Client: An arginine stands out at this site, on a loop right beside a phenylalanine. The target is a bacterial DUF4440 domain-containing protein, and I have a 94-residue minibinder for it.

Target sequence: MNQSTEAAKIPMRFQEAWNTHDMDAFGRLFHPDATFVNRFGSYWRGVNQIVTGHTGIHATIYRDSTLENDAPDVDTIADNAAILHFWSRLSAGDAHPAGPHQIDTLILAVVTLREGEWRIQALENVTLTNPMTGAVRLRS

Starting binder: EEEEEEELTEEEEAFFPVLLIAVYEAIDYLEANNSPPAIARVLDRLDRFLTKNADKLKSSKILRKIIAILEKMGDKVAKVIAKLLKRFIRRLRR

Folding the sequences together gives this model.
Amino acid sequence: MNQSTEAAKIPMRFQEAWNTHDMDAFGRLFHPDATFVNRFGSYWRGVNQIVTGHTGIHATIYRDSTLENDAPDVDTIADNAAILHFWSRLSAGDAHPAGPHQIDTLILAVVTLREGEWRIQALENVTLTNPMTGAVRLRS
Amino acid sequence: EEEEEEELTEEEEAFFPVLLIAVYEAIDYLEANNSPPAIARVLDRLDRFLTKNADKLKSSKILRKIIAILEKMGDKVAKVIAKLLKRFIRRLRR
Repeated sequence: MNQSTEAAKIPMRFQEAWNTHDMDAFGRLFHPDATFVNRFGSYWRGVNQIVTGHTGIHATIYRDSTLENDAPDVDTIADNAAILHFWSRLSAGDAHPAGPHQIDTLILAVVTLREGEWRIQALENVTLTNPMTGAVRLRS
Repeated sequence: EEEEEEELTEEEEAFFPVLLIAVYEAIDYLEANNSPPAIARVLDRLDRFLTKNADKLKSSKILRKIIAILEKMGDKVAKVIAKLLKRFIRRLRR
């Protein structure tokens, strides 16, 4: 069974598309009807909204940014579906008004195999925060 | 008709989430790095970012929406950034 092996490659493919800032490659990560919730609660339905939502930030504040994704925890739920959880570190650079800084998030992605291709069906992104203050923090 | 309510261009509409993210991330950074020199550097960088994108901000409508959000947050850093945005709006006018 190769489904969990191929599904587990999604975080690296996400990282590669992000780090090249190639919005066509970024869009190919998603099924046409995929959903995406960013760390600010923006909710996008369909690959067109997902790409549109990312194009502006990759042209400006994140044009020199990089992601560093961990290997995922994989929960196979069907032959054609898995749930991934993986940590993601965004390193923003000098293009960002705050200057260079890092943000850690935990990504949940539901990935499905359709027409021979594993792609993201749903993604939600949660910022690591201090529960006492609400402030963002990095993993230790 | 609600008078001076200017219609946003597609470019201005698309820029709102970019600016909102930039402002939120500046606040997050300053909550952890709030020395006077760090605040000054971020405000200077943000001012330059706004200036570089002034053509996307002509109506001031997205700036006013972000100012309203920042003032409701109640954070001291958010209020400092709101003041910068208000000053920038005045610069857009003659």

How do they fit together?

Consultant: Every structure and outcome here is a model's prediction, plausible but never checked by measurement. That arginine is target R39, and it forms a salt bridge with binder E25, which also hydrogen-bonds to target Y62 and H96. The binder's first helix runs past target G56, I57 and F40, while its second rests on target I61 and P97. We compare each candidate with the reference, the best design so far, beginning with your starting binder.

Client: Real talk, is I21→V/R45→M bad news for binding?

Consultant: Yes, predicted binding suffers badly, and the model finds no convincing placement for the binder. In the reference, I21 sits against target F40 and I61, and R45 pairs with target D94 while lying along P97 and G99. Valine is shorter and methionine is uncharged, so either mutation could be responsible.

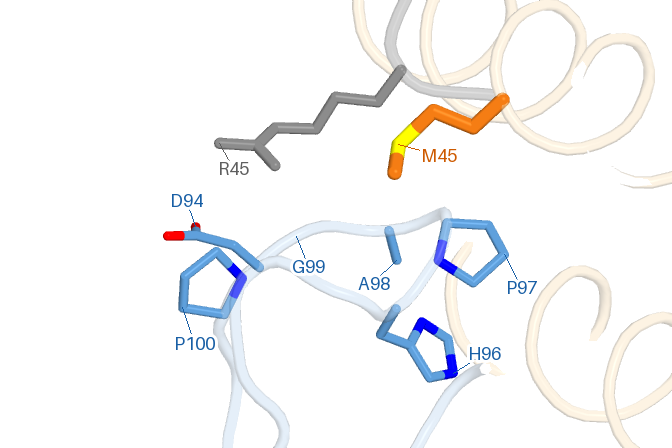
R45→M near target D94, P97 and G99, with the old side chain in gray, the new one in orange and target residues in blue. The close-ups each come from a single predicted structure, whose polar contacts are dashed; the text follows the consensus of the predictions, so the two can differ.

Client: Is the E25→Q/D28→L/R45→Q variant a stronger binder?

Consultant: No, it's predicted to be far weaker, with no reliable pose. Glutamine keeps the shape of binder E25 but lacks the charge that attracts target R39, a plausible cost. However, binder R45 also loses its charge, and D28, which touches target V136, turns hydrophobic, so the blame can't be divided.

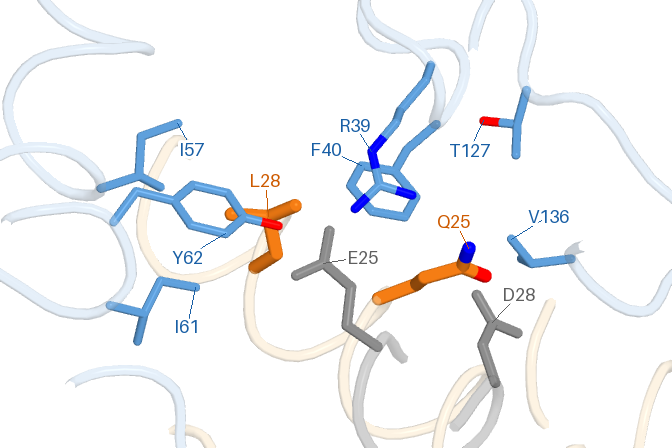
E25→Q and D28→L near target R39, F40, Y62 and V136.

Client: Does V18→H/R45→V/K52→Q strengthen or weaken the complex?

Consultant: It weakens the modelled complex severely, leaving its arrangement uncertain. Binder V18 lies against target G56 and I57, where a glycine lets a neighboring helix come close and a histidine ring may not fit. Removing the positive charge of binder K52 near target R63 should ease repulsion, but any benefit is hidden in this combination.

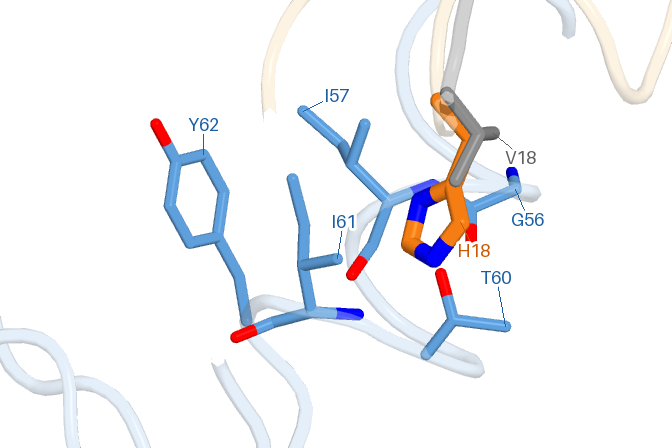
V18→H, with the variant laid onto the earlier design's pose, beside target G56, I57 and T60.

Client: How's binding affected by R45→S/F49→V?

Consultant: Very negatively, in the prediction, and no dependable pose emerges. Binder R45 and F49 both cover target P97, and F49 also reaches I61. Shrinking both may strip too much from the second helix's contact surface.

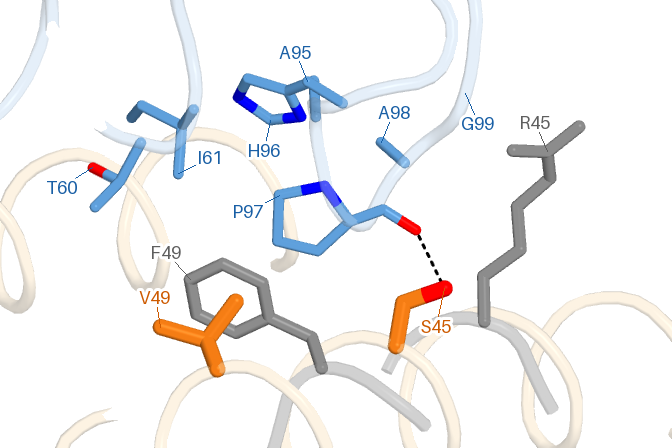
R45→S and F49→V near target I61 and P97.

Client: True or false: Y24→F/E25→W makes it a weaker binder.

Consultant: True, it's expected to be much weaker, and the model can't place it with confidence. Phenylalanine retains the ring that binder Y24 lays on target F40. I suspect the tryptophan more, since it puts an uncharged, bulky group where a carboxylate meets target R39, Y62 and H96.

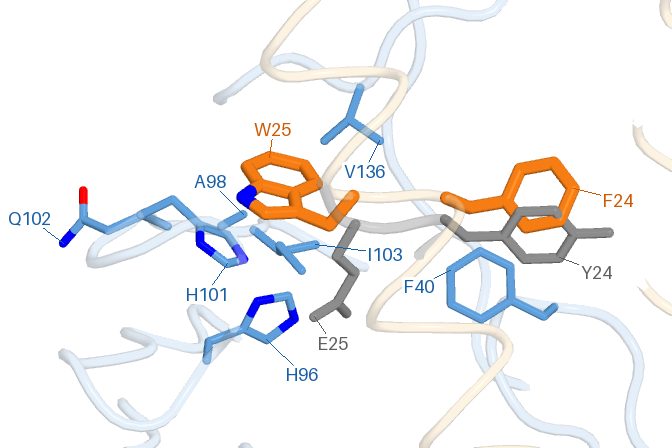
Y24→F and E25→W near target F40, H96 and I103.

Client: Is E25→L/Y29→I bad news for binding?

Consultant: Yes, computed binding falls sharply, again without a trustworthy pose. Leucine at binder 25 can form neither the salt bridge nor the hydrogen bonds, which probably leaves polar target groups poorly partnered. Isoleucine also replaces the ring that binder Y29 rests on target A98.

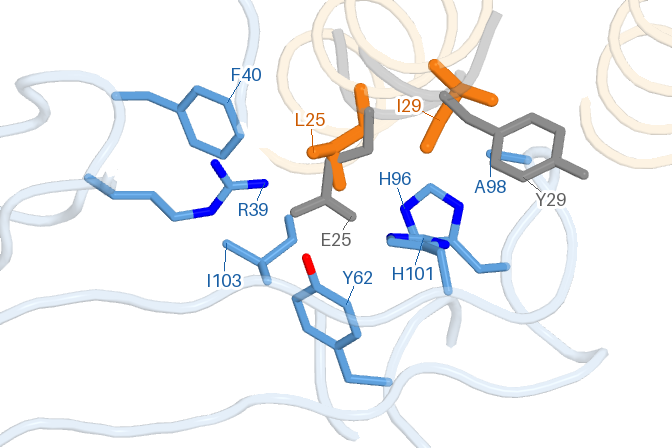
E25→L and Y29→I near target R39, Y62, H96 and A98.

Client: Is the E25→D/Y29→L variant a stronger binder?

Consultant: Yes, it's predicted to be stronger. Binder D25 keeps the salt bridge to target R39 and the hydrogen bonds to Y62 and H96, though it no longer packs against F40 or I103. Binder L29 still meets target A98 and adds H101. The charge at 25 seems to matter more than the length, although either mutation could supply the gain. This candidate becomes the reference.

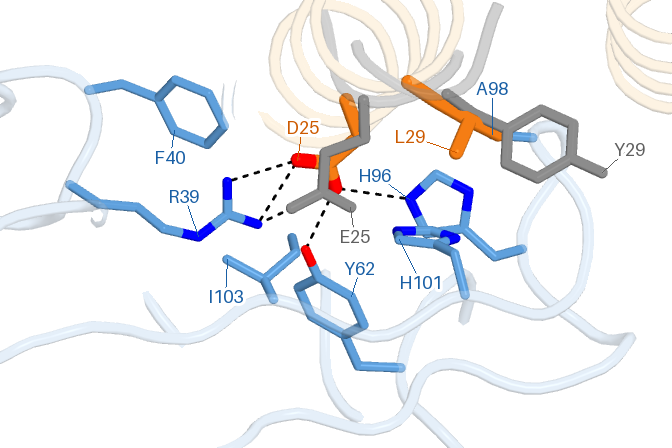
E25→D and Y29→L near target R39, Y62, H96, A98 and H101.

Client: Does D28→W/R45→L strengthen or weaken the complex?

Consultant: It weakens it greatly in the model. Binder W28 keeps its contact with target V136, hydrogen-bonds to that residue's backbone and reaches H101 and A135. Binder L45 stays on target P97 but loses G99 and the salt bridge to D94. The added contacts evidently don't guarantee a better fit, and the cause is unclear.

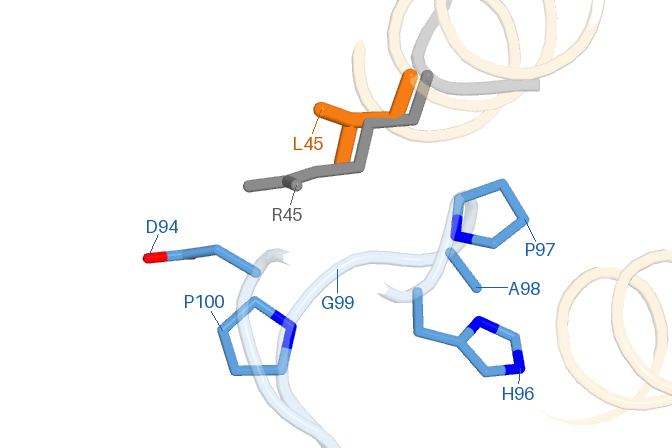
R45→L near target D94, P97 and G99.

Client: How's binding affected by A32→F/F49→R?

Consultant: Negatively, by a wide predicted margin, with no settled pose. Binder A32 makes no lasting target contact, whereas F49 covers the nonpolar target residues I61 and P97. A charged arginine probably suits that patch poorly, though a large ring at 32 could cause trouble of its own.

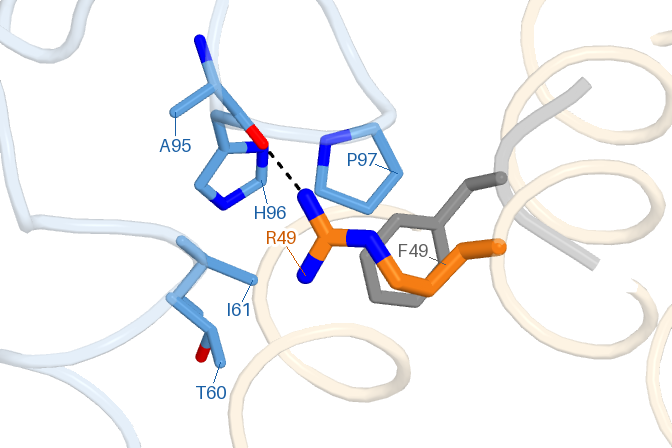
F49→R near target T60, I61 and P97.

Client: True or false: P17→Q/I21→H makes it a weaker binder.

Consultant: False, predicted binding gets stronger. Binder P17 has no consistent target contact, but Q17 hydrogen-bonds to target N38 and S42 and lies against W44 and G53. Replacing proline may also steady the helix. Binder H21 keeps the isoleucine's contacts with target F40, I61 and Y62 and adds I57. Elsewhere, binder E13 meets target T52 and binder L20 meets F40.

The salt bridge from binder R45 to target D94 disappears, so it looks dispensable here. Both mutations go into the new reference and share the credit.

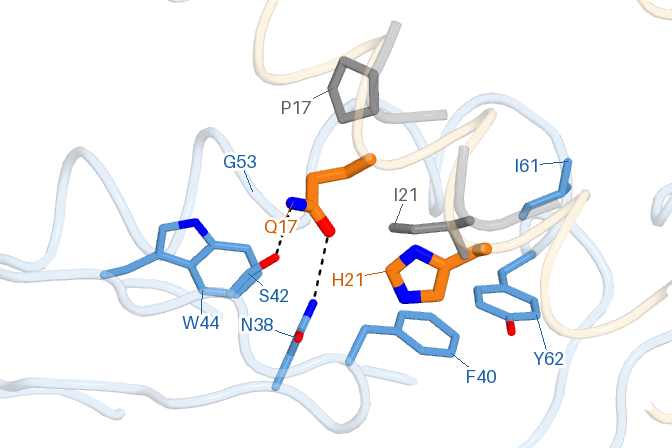
P17→Q and I21→H near target N38, F40, S42, W44 and Y62.

Client: Real talk, is A14→H/D25→W/D28→L bad news for binding?

Consultant: Yes, the predicted loss is large. Binder H14 gains a firmer contact with target T52 and reaches T55, while L28 stays on V136. Binder W25 spreads over target H96, A98, H101 and I103 and hydrogen-bonds to H101, but gives up the bonds to R39, Y62 and H96. Binder L46 also leaves target P97. Extra surface at 25 probably can't replace the carboxylate.

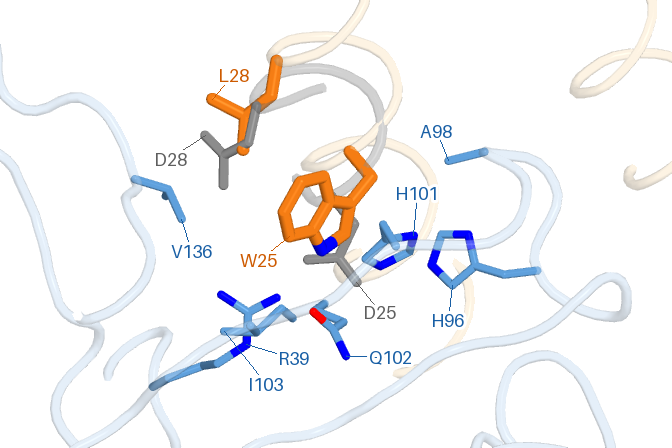
D25→W and D28→L near target R39, H96, H101 and V136.

Client: Is the A26→S/L29→F/F49→L variant a stronger binder?

Consultant: Yes, stronger, according to the model. Binder S26 only grazes the target loop around A98, much like the alanine. Binder F29 keeps target A98 but loses H101, and L49 keeps I61 but loses T60 and P97. Binder A22 takes over from H21 against target I61, and binder K52 no longer sits close to target R63. Less repulsion may help, but the contacts don't clearly explain the gain. All three mutations join the reference.

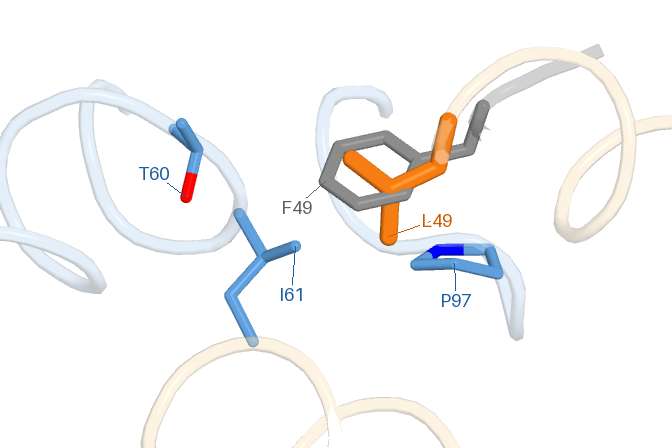
F49→L near target T60, I61 and P97.

Client: Does V18→I/F29→Y strengthen or weaken the complex?

Consultant: The prediction is that it weakens it. Binder I18 still lies on target G56 and I57 and now reaches T60, while Y29 meets A98 just as phenylalanine does. Binder E13 even gains a hydrogen bond to target W44. These contacts don't account for the decline, though crowding at 18 is possible.

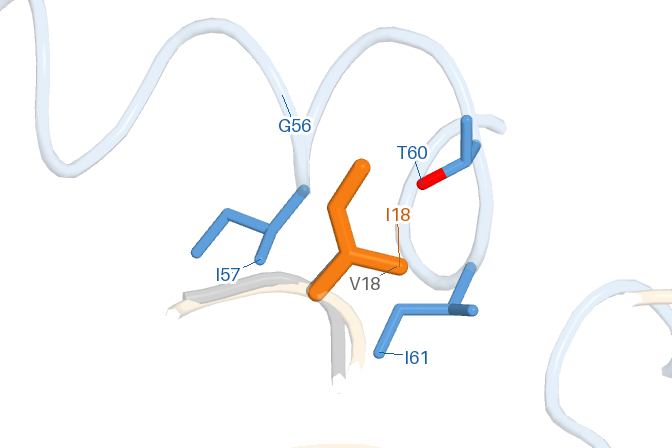
V18→I beside target G56, I57 and T60.

Client: How's binding affected by D25→T/V42→I?

Consultant: Negatively, as modelled. Binder T25 hydrogen-bonds to target R39 and touches H96 and H101, but the salt bridge and the hydrogen bonds to Y62 and H96 are gone. Binder I42 sits more firmly on target A98 than valine does, while binder A22 loses I61. A hydroxyl looks like only a partial substitute for the carboxylate.

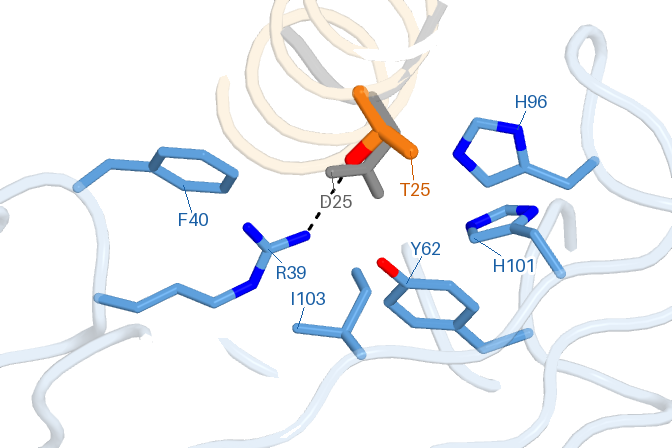
D25→T near target R39, Y62, H96 and H101.

Client: True or false: D25→E/S26→F makes it a weaker binder.

Consultant: True, it's computed to be weaker. Binder E25 keeps the bonds to target R39, Y62 and H96 and adds one to H101. Binder F26 presses onto target P97 and A98, but binder A22 loses I61 and P97, and F29 loses A98. The new ring may displace its neighbors from that loop, or the longer acid may fit less well.

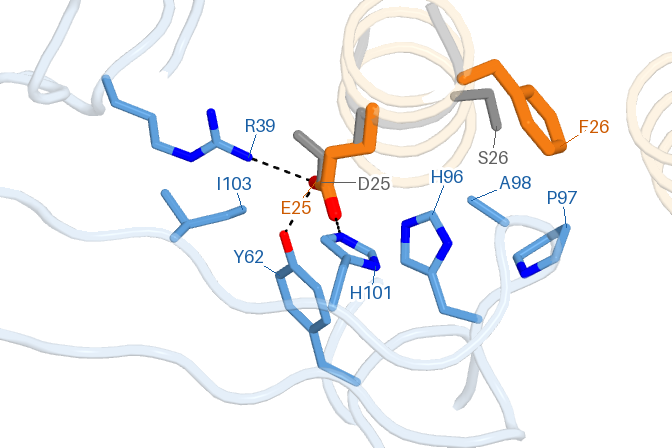
D25→E and S26→F near target R39, Y62, H96, P97 and A98.

Client: Is F16→Y/L50→M/L92→V bad news for binding?

Consultant: No, it's neutral news, with predicted binding about level. None of these binder positions holds a lasting target contact before or after, and the mutations are fairly conservative. The reference stays as it is.

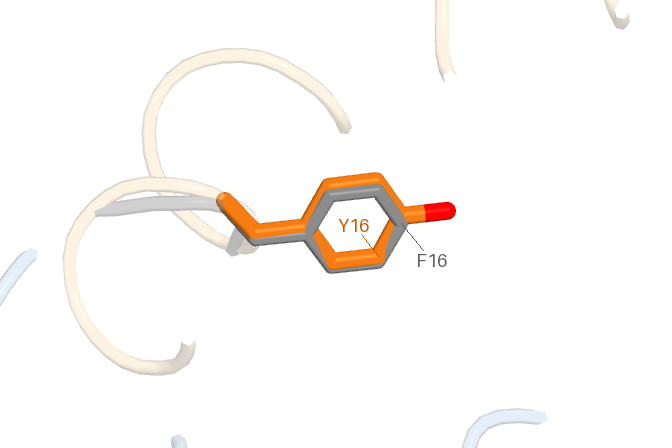
F16→Y, with no target residue close enough to be drawn.

Client: Is the E10→P/R93→T variant a stronger binder?

Consultant: No, it's expected to bind about as well. Binder E10 rests on target T52, which proline only brushes, and position 93 has no regular target contact either way. That outlying contact seems to matter little, and neither mutation is kept.

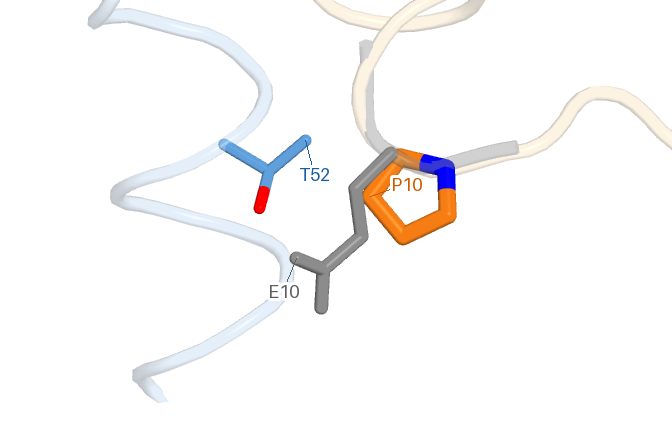
E10→P beside target T52.

Client: Does E13→R/V18→F strengthen or weaken the complex?

Consultant: It weakens the predicted complex drastically, and no credible pose remains. Arginine reverses the charge of binder E13 next to target T52, and phenylalanine brings a large ring to target G56 and I57. Every candidate that enlarges binder V18 fares worse, which suggests tight space, although each carries other mutations too.

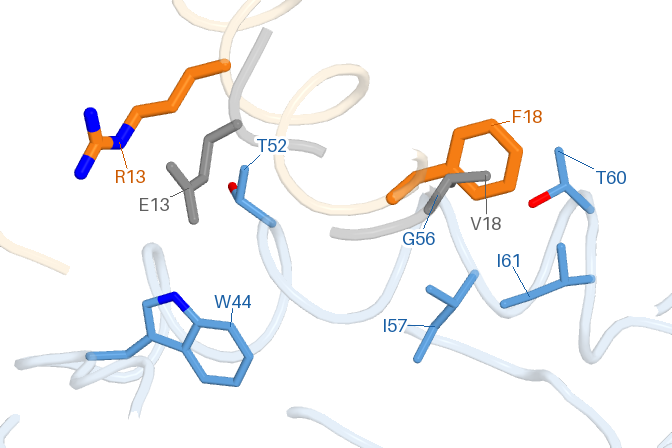
E13→R and V18→F near target W44, T52, G56 and I57.

Client: Which design comes out best overall?

Consultant: The one carrying P17→Q/I21→H/E25→D/A26→S/Y29→F/F49→L. It's predicted to bind far better than the starting design, and the model is confident about its interface.

Final binder: EEEEEEELTEEEEAFFQVLLHAVYDSIDFLEANNSPPAIARVLDRLDRLLTKNADKLKSSKILRKIIAILEKMGDKVAKVIAKLLKRFIRRLRR

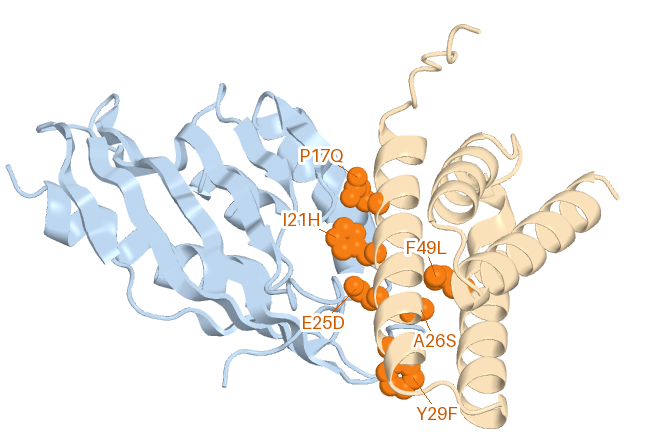
The whole final complex, with the target in pale blue, the binder in pale orange and side chains that differ from the start as orange spheres.

Client: So what does this target want from a binder?

Consultant: The predictions favor a first helix with an acid at binder 25, facing target R39, Y62 and H96. Aspartate appears in the best designs, and every candidate without an acid there does worse. They also favor glutamine at 17 for hydrogen bonds to target N38 and S42, together with histidine at 21 against target F40, I57 and Y62.

Around these, the favored contacts are mostly nonpolar. Binder L20 and Y24 flank target F40, a compact V18 fits against G56 and I57, and A22 and L49 cover I61. Binder A22, R45 and L46 surround target P97, with F29 on A98 and D28 on V136 at the edge. R45 is worth keeping even without its salt bridge, since every candidate replacing it does much worse.

The predictions argue against removing the charge at binder 25, adding bulk at 18 or 26, and putting valine or arginine at 49. Since mutations always come in combination, these are inferences, and more contacts alone don't mean better predicted binding.